# Mutations in a minibinder against a NifU C-terminal domain protein

The target is the NIF system FeS cluster assembly NifU C-terminal domain-containing protein from Actinomycetes.

Target sequence: MSELVDSATVDAALLQFTEMMATDGYVLSWSLSGEAAVVVRIDATADACADCLVPKPVIEAIMASALESTPYSLDHVVLPAGGH

Starting binder sequence: PSRRDRLLATLPEGQRAHREWGERVAASGSPQAMRRWMSWGRLLSEYHREVMRRVPELEREALANQ

The two are predicted to dock like this:
């Protein structure tokens, strides 16, 4: 049984958030912390809508749920400066 | 804490943060921010339903692991 990282699965689970965040000027990326814990980073571009930025407890609840159908779990989300 | 407990704890934290964000969105007057606030509100409602659907499954898994 393969235990290799399946980045396509994580990308697919997060795609709707990547697209939504991009609309408001935010770039979503992710990396692993350990074997199966995903850390999601949100970075602001110059055009980012500051009032549009979802708070950390909201995005973490939703992304953790989105990953539950996968072998991965959410570790945490890193928001850009001023995020709460 | 169990997987069930973590799911149930994150829901009220998310709902509180969403409500507090809504107060800032309303104060901003930004239609874009209002649309985004509503989008995440709908996702939270779907999450709530998913958590409630999963509770019996998580209890069944716990019993199977006895």
């Amino acid at each position: 049984m393969s235990e290799l990282v399946d980045s396509a699965t994580v990308d697919a689970a997060l795609l709707q958030f990547t697209e939504m965040m991009a609309t408001d000027g935010y770039v979503l990326s992710w990396s692993l912390s350990g074997e199966a814990a995903v850390v999601v980073r949100i970075d602001a571009t110059a055009d980012a809508c500051a009032d549009c930025l979802v708070p950390k407890p909201v995005i973490e609840a939703i992304m953790a749920s989105a990953l539950e159908s996968t072998p991965y779990s959410l570790d945490h989300v890193v928001l850009p400066a001023g995020g709460h | 804490p169990s997987r069930r407990d973590r799911l149930l704890a994150t829901l009220p934290e998310g709902q509180r943060a969403h409500r507090e964000w809504g107060e800032r969105v309303a104060a901003s007057g930004s239609p874009q921010a209002m649309r985004r606030w509503m989008s995440w509100g709908r996702l939270l409602s779907e999450y709530h339903r998913e958590v409630m659907r999963r509770v019996p499954e998580l209890e069944r898994e716990a019993l199977a692991n006895q």

All structures and binding outcomes here are predictions, with no measured affinities behind them.

## Arg54→Asn

Arg54→Asn is computed to be neutral against the starting design, which remains the reference. In the binder's second helix, Arg54 forms a salt bridge with target Glu68, whereas the shorter, uncharged asparagine finds no lasting partner. Binder Arg3 meanwhile comes to rest against target Glu68 and hydrogen-bonds to the backbone of target Leu67 and Thr70, which may offset the loss.

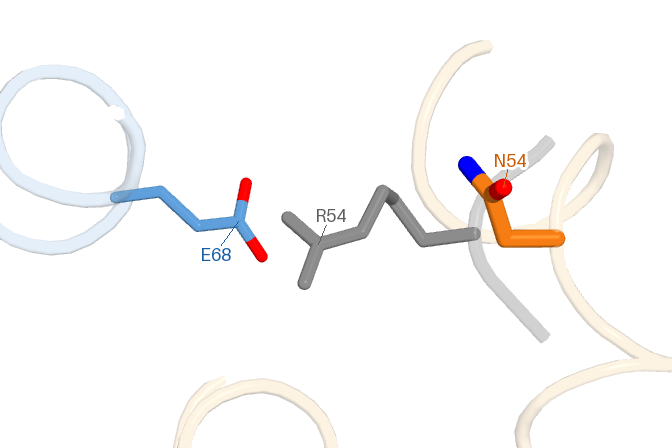
Arg54→Asn near target Glu68, with the old side chain in gray, the new one in orange and the target in blue. Only one of the repeated predictions is pictured each time, with dashes for its possible hydrogen bonds; the description keeps to bonds found in a majority of the models.

## Gly14→Ala

Gly14→Ala comes out ahead in the prediction and becomes the reference. In the binder's first helix, glycine grazes target Pro57 and Val58, and alanine extends this light contact to Ala61. The methyl group may fill a little space while steadying the helix. The gain comes despite binder Glu50 now lying near the like-charged target Glu68.

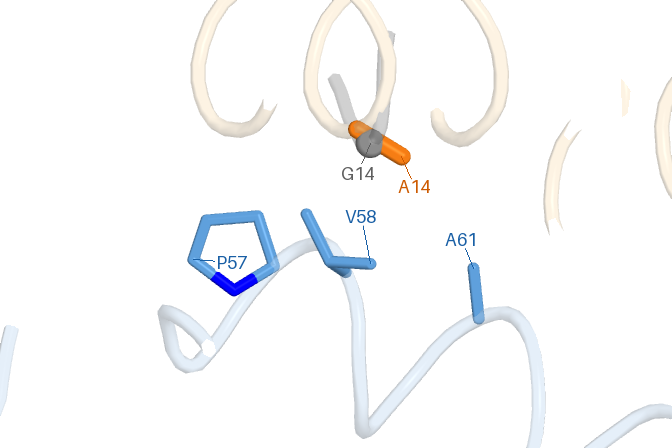
Gly14→Ala with target Pro57, Val58 and Ala61.

## Pro12→Ala

The predicted effect of Pro12→Ala is positive, and it joins Ala14 in the reference. Neither residue at this first-helix position holds a contact with the target, but neighboring binder Glu13 now packs against target Pro57. Removing proline's backbone constraint plausibly lets the helix settle into a better position.

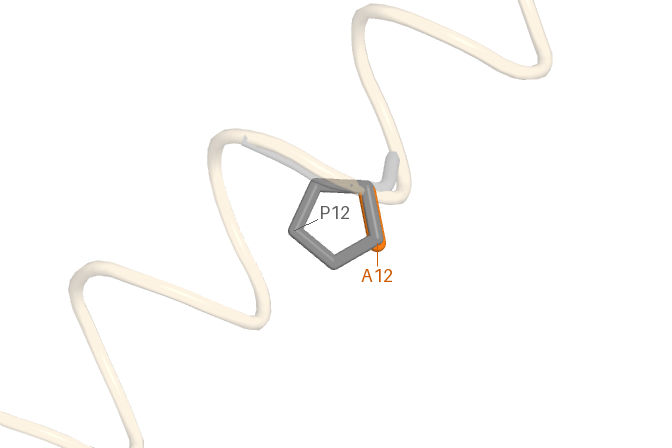
Pro12→Ala, with no target residue near enough to draw.

## Arg36→Ile

Arg36→Ile leaves the prediction about level and is not kept. Arg36, in the binder's second helix, lies against target Met20, Asp24 and Cys52 and forms a salt bridge with Asp24. Isoleucine still touches Asp24 and Cys52 but gives up Met20 and the charge pair. Binder Leu43 picks up target Met20, while binder Ala33 loses target Cys52. The salt bridge appears dispensable in this setting.

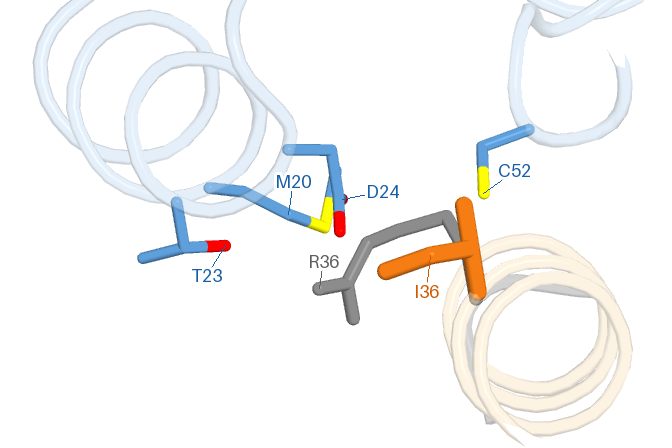
Arg36→Ile with target Met20, Thr23, Asp24 and Cys52.

## Ala33→Leu

Ala33→Leu is expected to hurt, so alanine stays. Both side chains reach target Asp51 and Cys52 from the second helix. With leucine, binder Gln32 loses its hydrogen bond to target Asp24 and binder Arg36 leaves target Met20, although binder Trp40 gains target Met21. The extra bulk seems to displace its neighbors without finding new partners of its own.

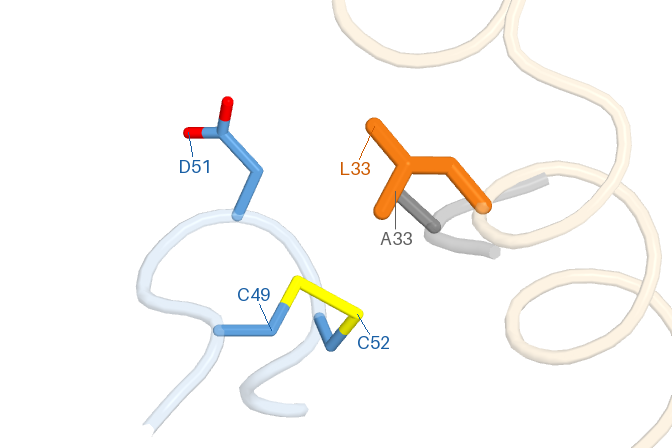
Ala33→Leu with target Cys49, Asp51 and Cys52.

## His18→Tyr

For His18→Tyr, the computed change is negligible, and the reference stands. Histidine and tyrosine each just brush target Val58 from the first helix, so the larger ring apparently finds no further surface to cover.

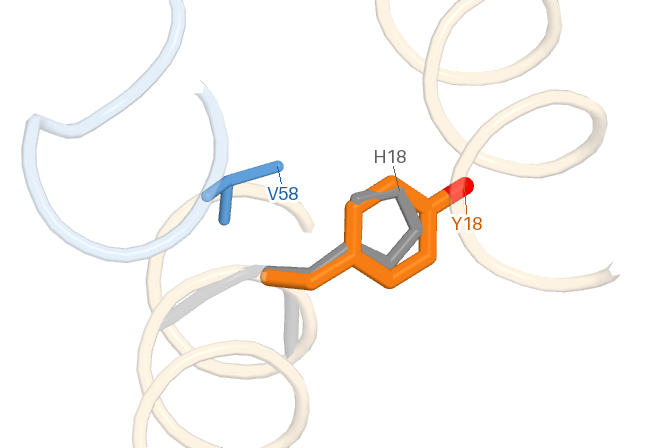
His18→Tyr beside target Val58.

## Trp40→Arg

Trp40→Arg is computed to be strongly unfavorable and is discarded. From the second helix, the tryptophan covers a hydrophobic patch formed by target Phe17, Met20, Val54, Ile59 and Ile62. The arginine variant cannot be placed reliably on the target, so its contacts are unknown. A flexible, charged side chain is probably a poor substitute for a broad ring on this nonpolar surface.

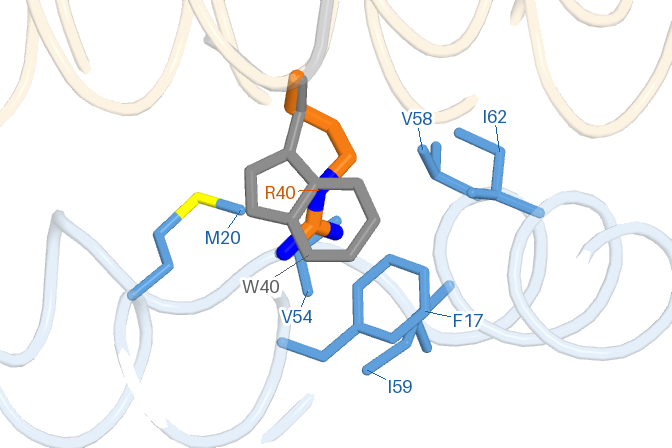
Trp40→Arg laid onto the reference pose, with target Phe17, Met20, Val54, Val58, Ile59 and Ile62.

## His18→Phe

His18→Phe comes out about even in the prediction and is not adopted. Phenylalanine keeps only histidine's glancing contact with target Val58. A purely hydrophobic ring seems to offer little where so little of it meets the target.

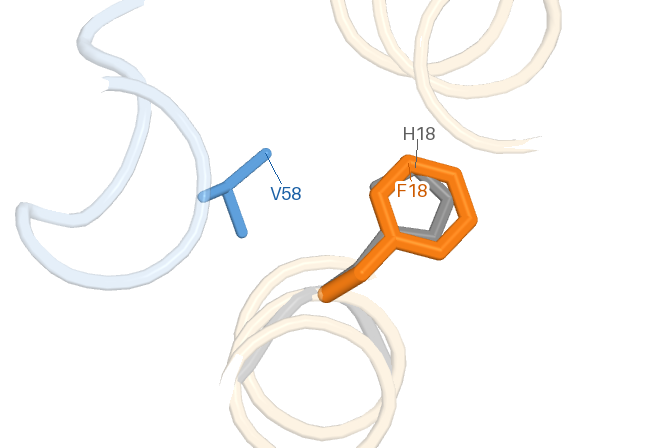
His18→Phe beside target Val58.

## Ala17→Asn

Ala17→Asn is expected neither to help nor to hurt, and alanine is retained. Either residue sits against target Pro55 and Pro57 from the first helix. The amide is accommodated but makes no hydrogen bond to the target, consistent with proline rings offering it no polar partner.

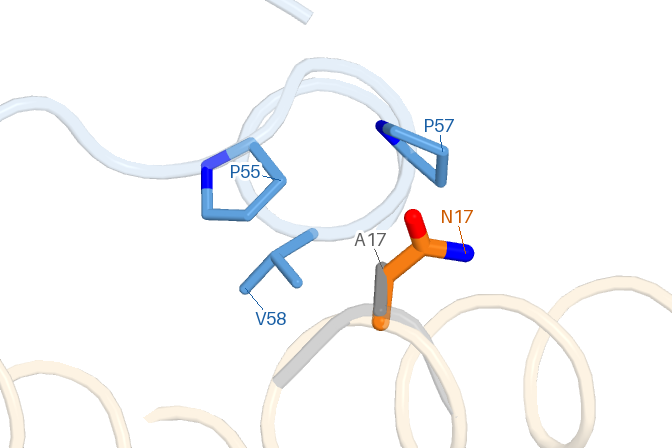
Ala17→Asn with target Pro55, Pro57 and Val58.

## His18→Gln

The predicted effect of His18→Gln is neutral, leaving the reference unchanged. Glutamine skims target Val58 as histidine does, and binder Ala14 settles more closely on that valine. With aromatic and polar replacements faring alike, binder position 18 appears peripheral to the interface.

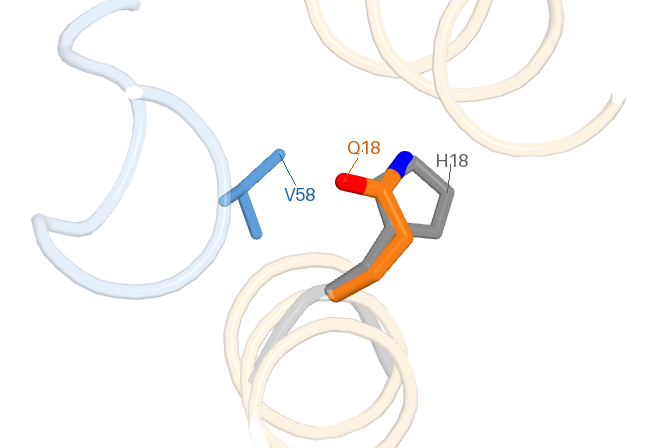
His18→Gln beside target Val58.

## Ala14→Ile

Ala14→Ile comes out behind in the prediction, so the reference keeps Ala14. Isoleucine turns alanine's light contacts with target Pro57, Val58 and Ala61 into full packing. However, binder Thr10 loses target Ala61, and binder Leu44 loses target Ile62. The bulky, β-branched side chain may prop the binder away from the surface. Alanine also suits a helix better than either glycine or isoleucine, which could contribute to its lead over both.

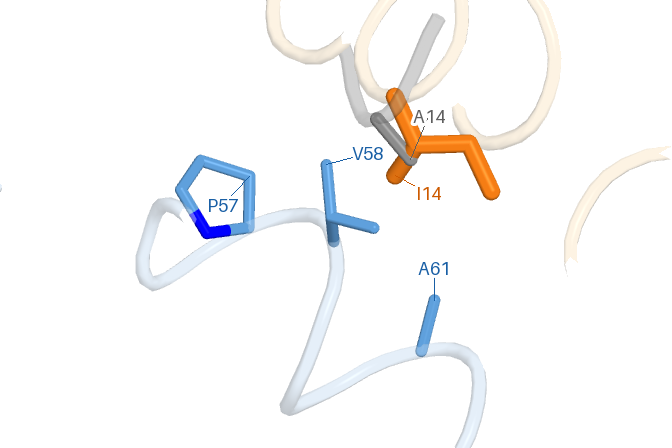
Ala14→Ile with target Pro57, Val58 and Ala61.

## Trp37→Phe

Trp37→Phe makes little computed difference and is not carried forward. Neither ring at this second-helix position engages the target consistently, so the smaller one has no lasting interface contact to lose.

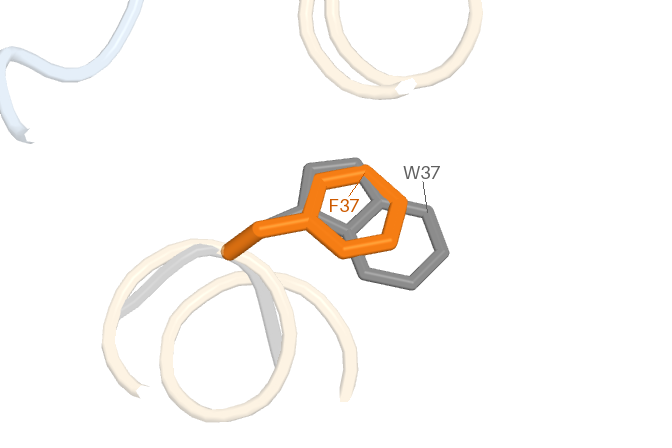
Trp37→Phe, with no target residue close enough to show.

## Arg36→Lys

With Arg36→Lys the prediction is essentially unchanged, and arginine stays. Lysine preserves the salt bridge to target Asp24 and the packing against Asp24 and Cys52, losing target Met20 but adding a hydrogen bond to target Thr23. Binder Trp40 and Leu43 gain target Met21 and Met20, respectively. As with isoleucine here, contacts seem to be redistributed without net benefit.

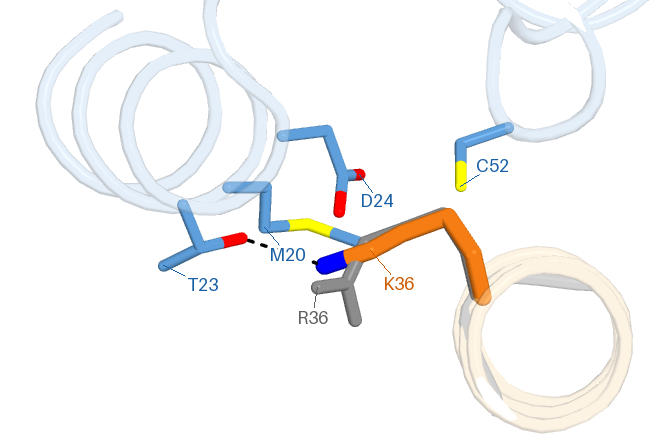
Arg36→Lys with target Met20, Thr23, Asp24 and Cys52.

## Ser28→Lys

Ser28→Lys is computed to be neutral and is set aside. Like serine, lysine makes only marginal contact with target Asp51 from the first helix, and no salt bridge forms despite the opposite charges. A new backbone hydrogen bond from binder Ser30 to target Asp51 brings no evident advantage.

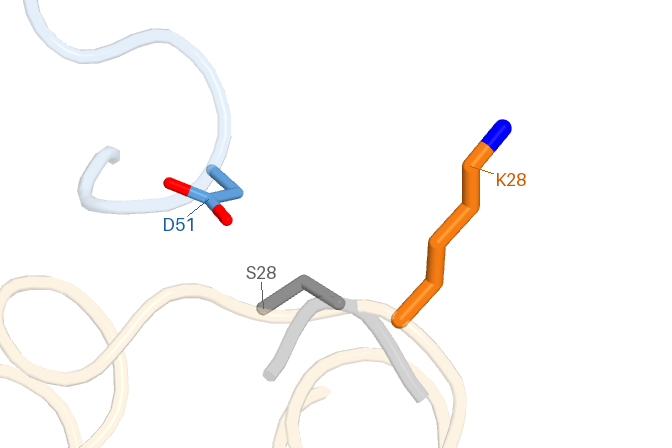
Ser28→Lys beside target Asp51.

## Trp21→Arg

The predicted effect of Trp21→Arg is strongly negative, and tryptophan is kept. This first-helix residue lies along the target's Cys52, Leu53, Val54 and Pro55 and hydrogen-bonds to the backbone of target Asp51. With arginine, no dependable bound arrangement emerges. Arginine can also donate hydrogen bonds, so the likelier deficit is the rigid indole surface that fits this largely nonpolar stretch.

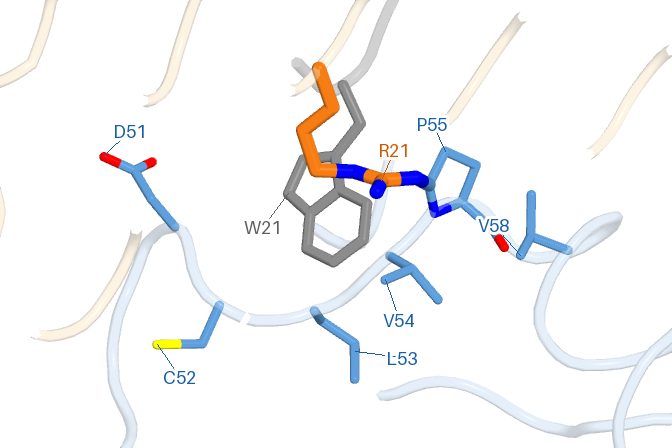
Trp21→Arg laid onto the reference pose, with target Asp51, Cys52, Leu53, Val54, Pro55 and Val58.

## Tyr47→Trp

Tyr47→Trp comes out level in the prediction, and the reference keeps tyrosine. From the second helix, tyrosine meets target Ala61 and Ser65, and tryptophan adds Ile62. Binder Thr10 and Leu44 lose target Ala61 and Ile62, respectively, suggesting that the larger ring merely takes over surface already covered.

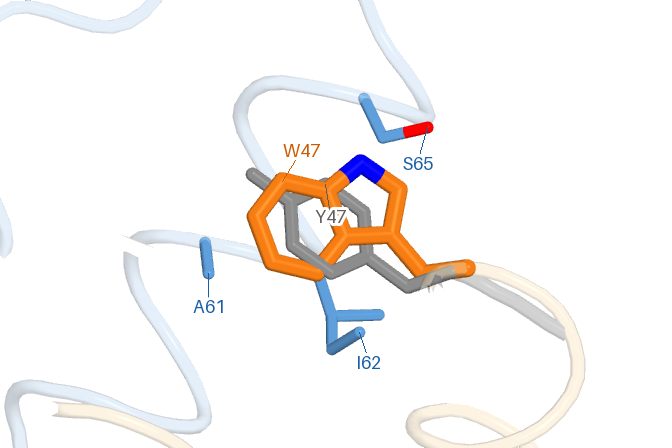
Tyr47→Trp with target Ala61, Ile62 and Ser65.

## The resulting design and what the target favors

The best design carries Gly14→Ala and Pro12→Ala. It comes out far ahead of the starting binder in the prediction, with a confidently modelled interface.

Final binder sequence: PSRRDRLLATLAEAQRAHREWGERVAASGSPQAMRRWMSWGRLLSEYHREVMRRVPELEREALANQ

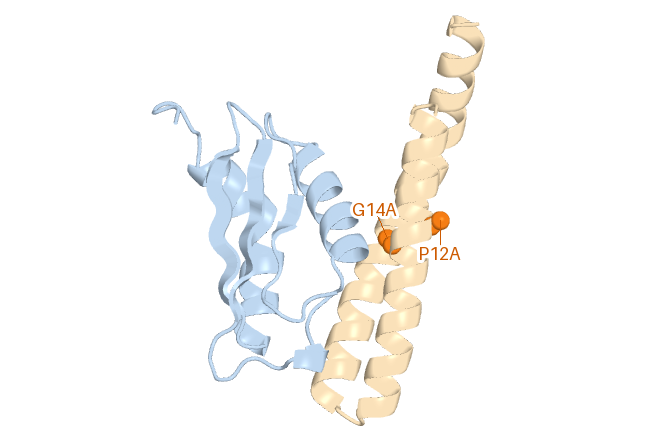
The final complex, with the target in pale blue, the binder in pale orange and the side chains from Pro12→Ala and Gly14→Ala as orange spheres.

The predictions favor a binder anchored by two tryptophans: Trp21 along target residues Asp51 to Pro55, and Trp40 on the hydrophobic patch of target Phe17, Met20, Val54, Ile59 and Ile62. Arginine, the only replacement tried, is strongly disfavored at both. Binder Thr10, Leu43, Leu44 and Tyr47 extend the packing across target Ala61, Ile62 and Ser65.

Around these anchors, the predictions favor small, helix-forming side chains, with alanine preferred to proline at binder position 12, to glycine or isoleucine at 14, and to leucine at 33. Binder positions 17, 18, 28, 37 and 47 tolerate the replacements tried, and the salt bridge at either 36 or 54 can be given up at little computed cost. The changes to avoid are charge in place of the anchoring rings and added bulk at positions 14 and 33, where larger side chains come with lost contacts elsewhere.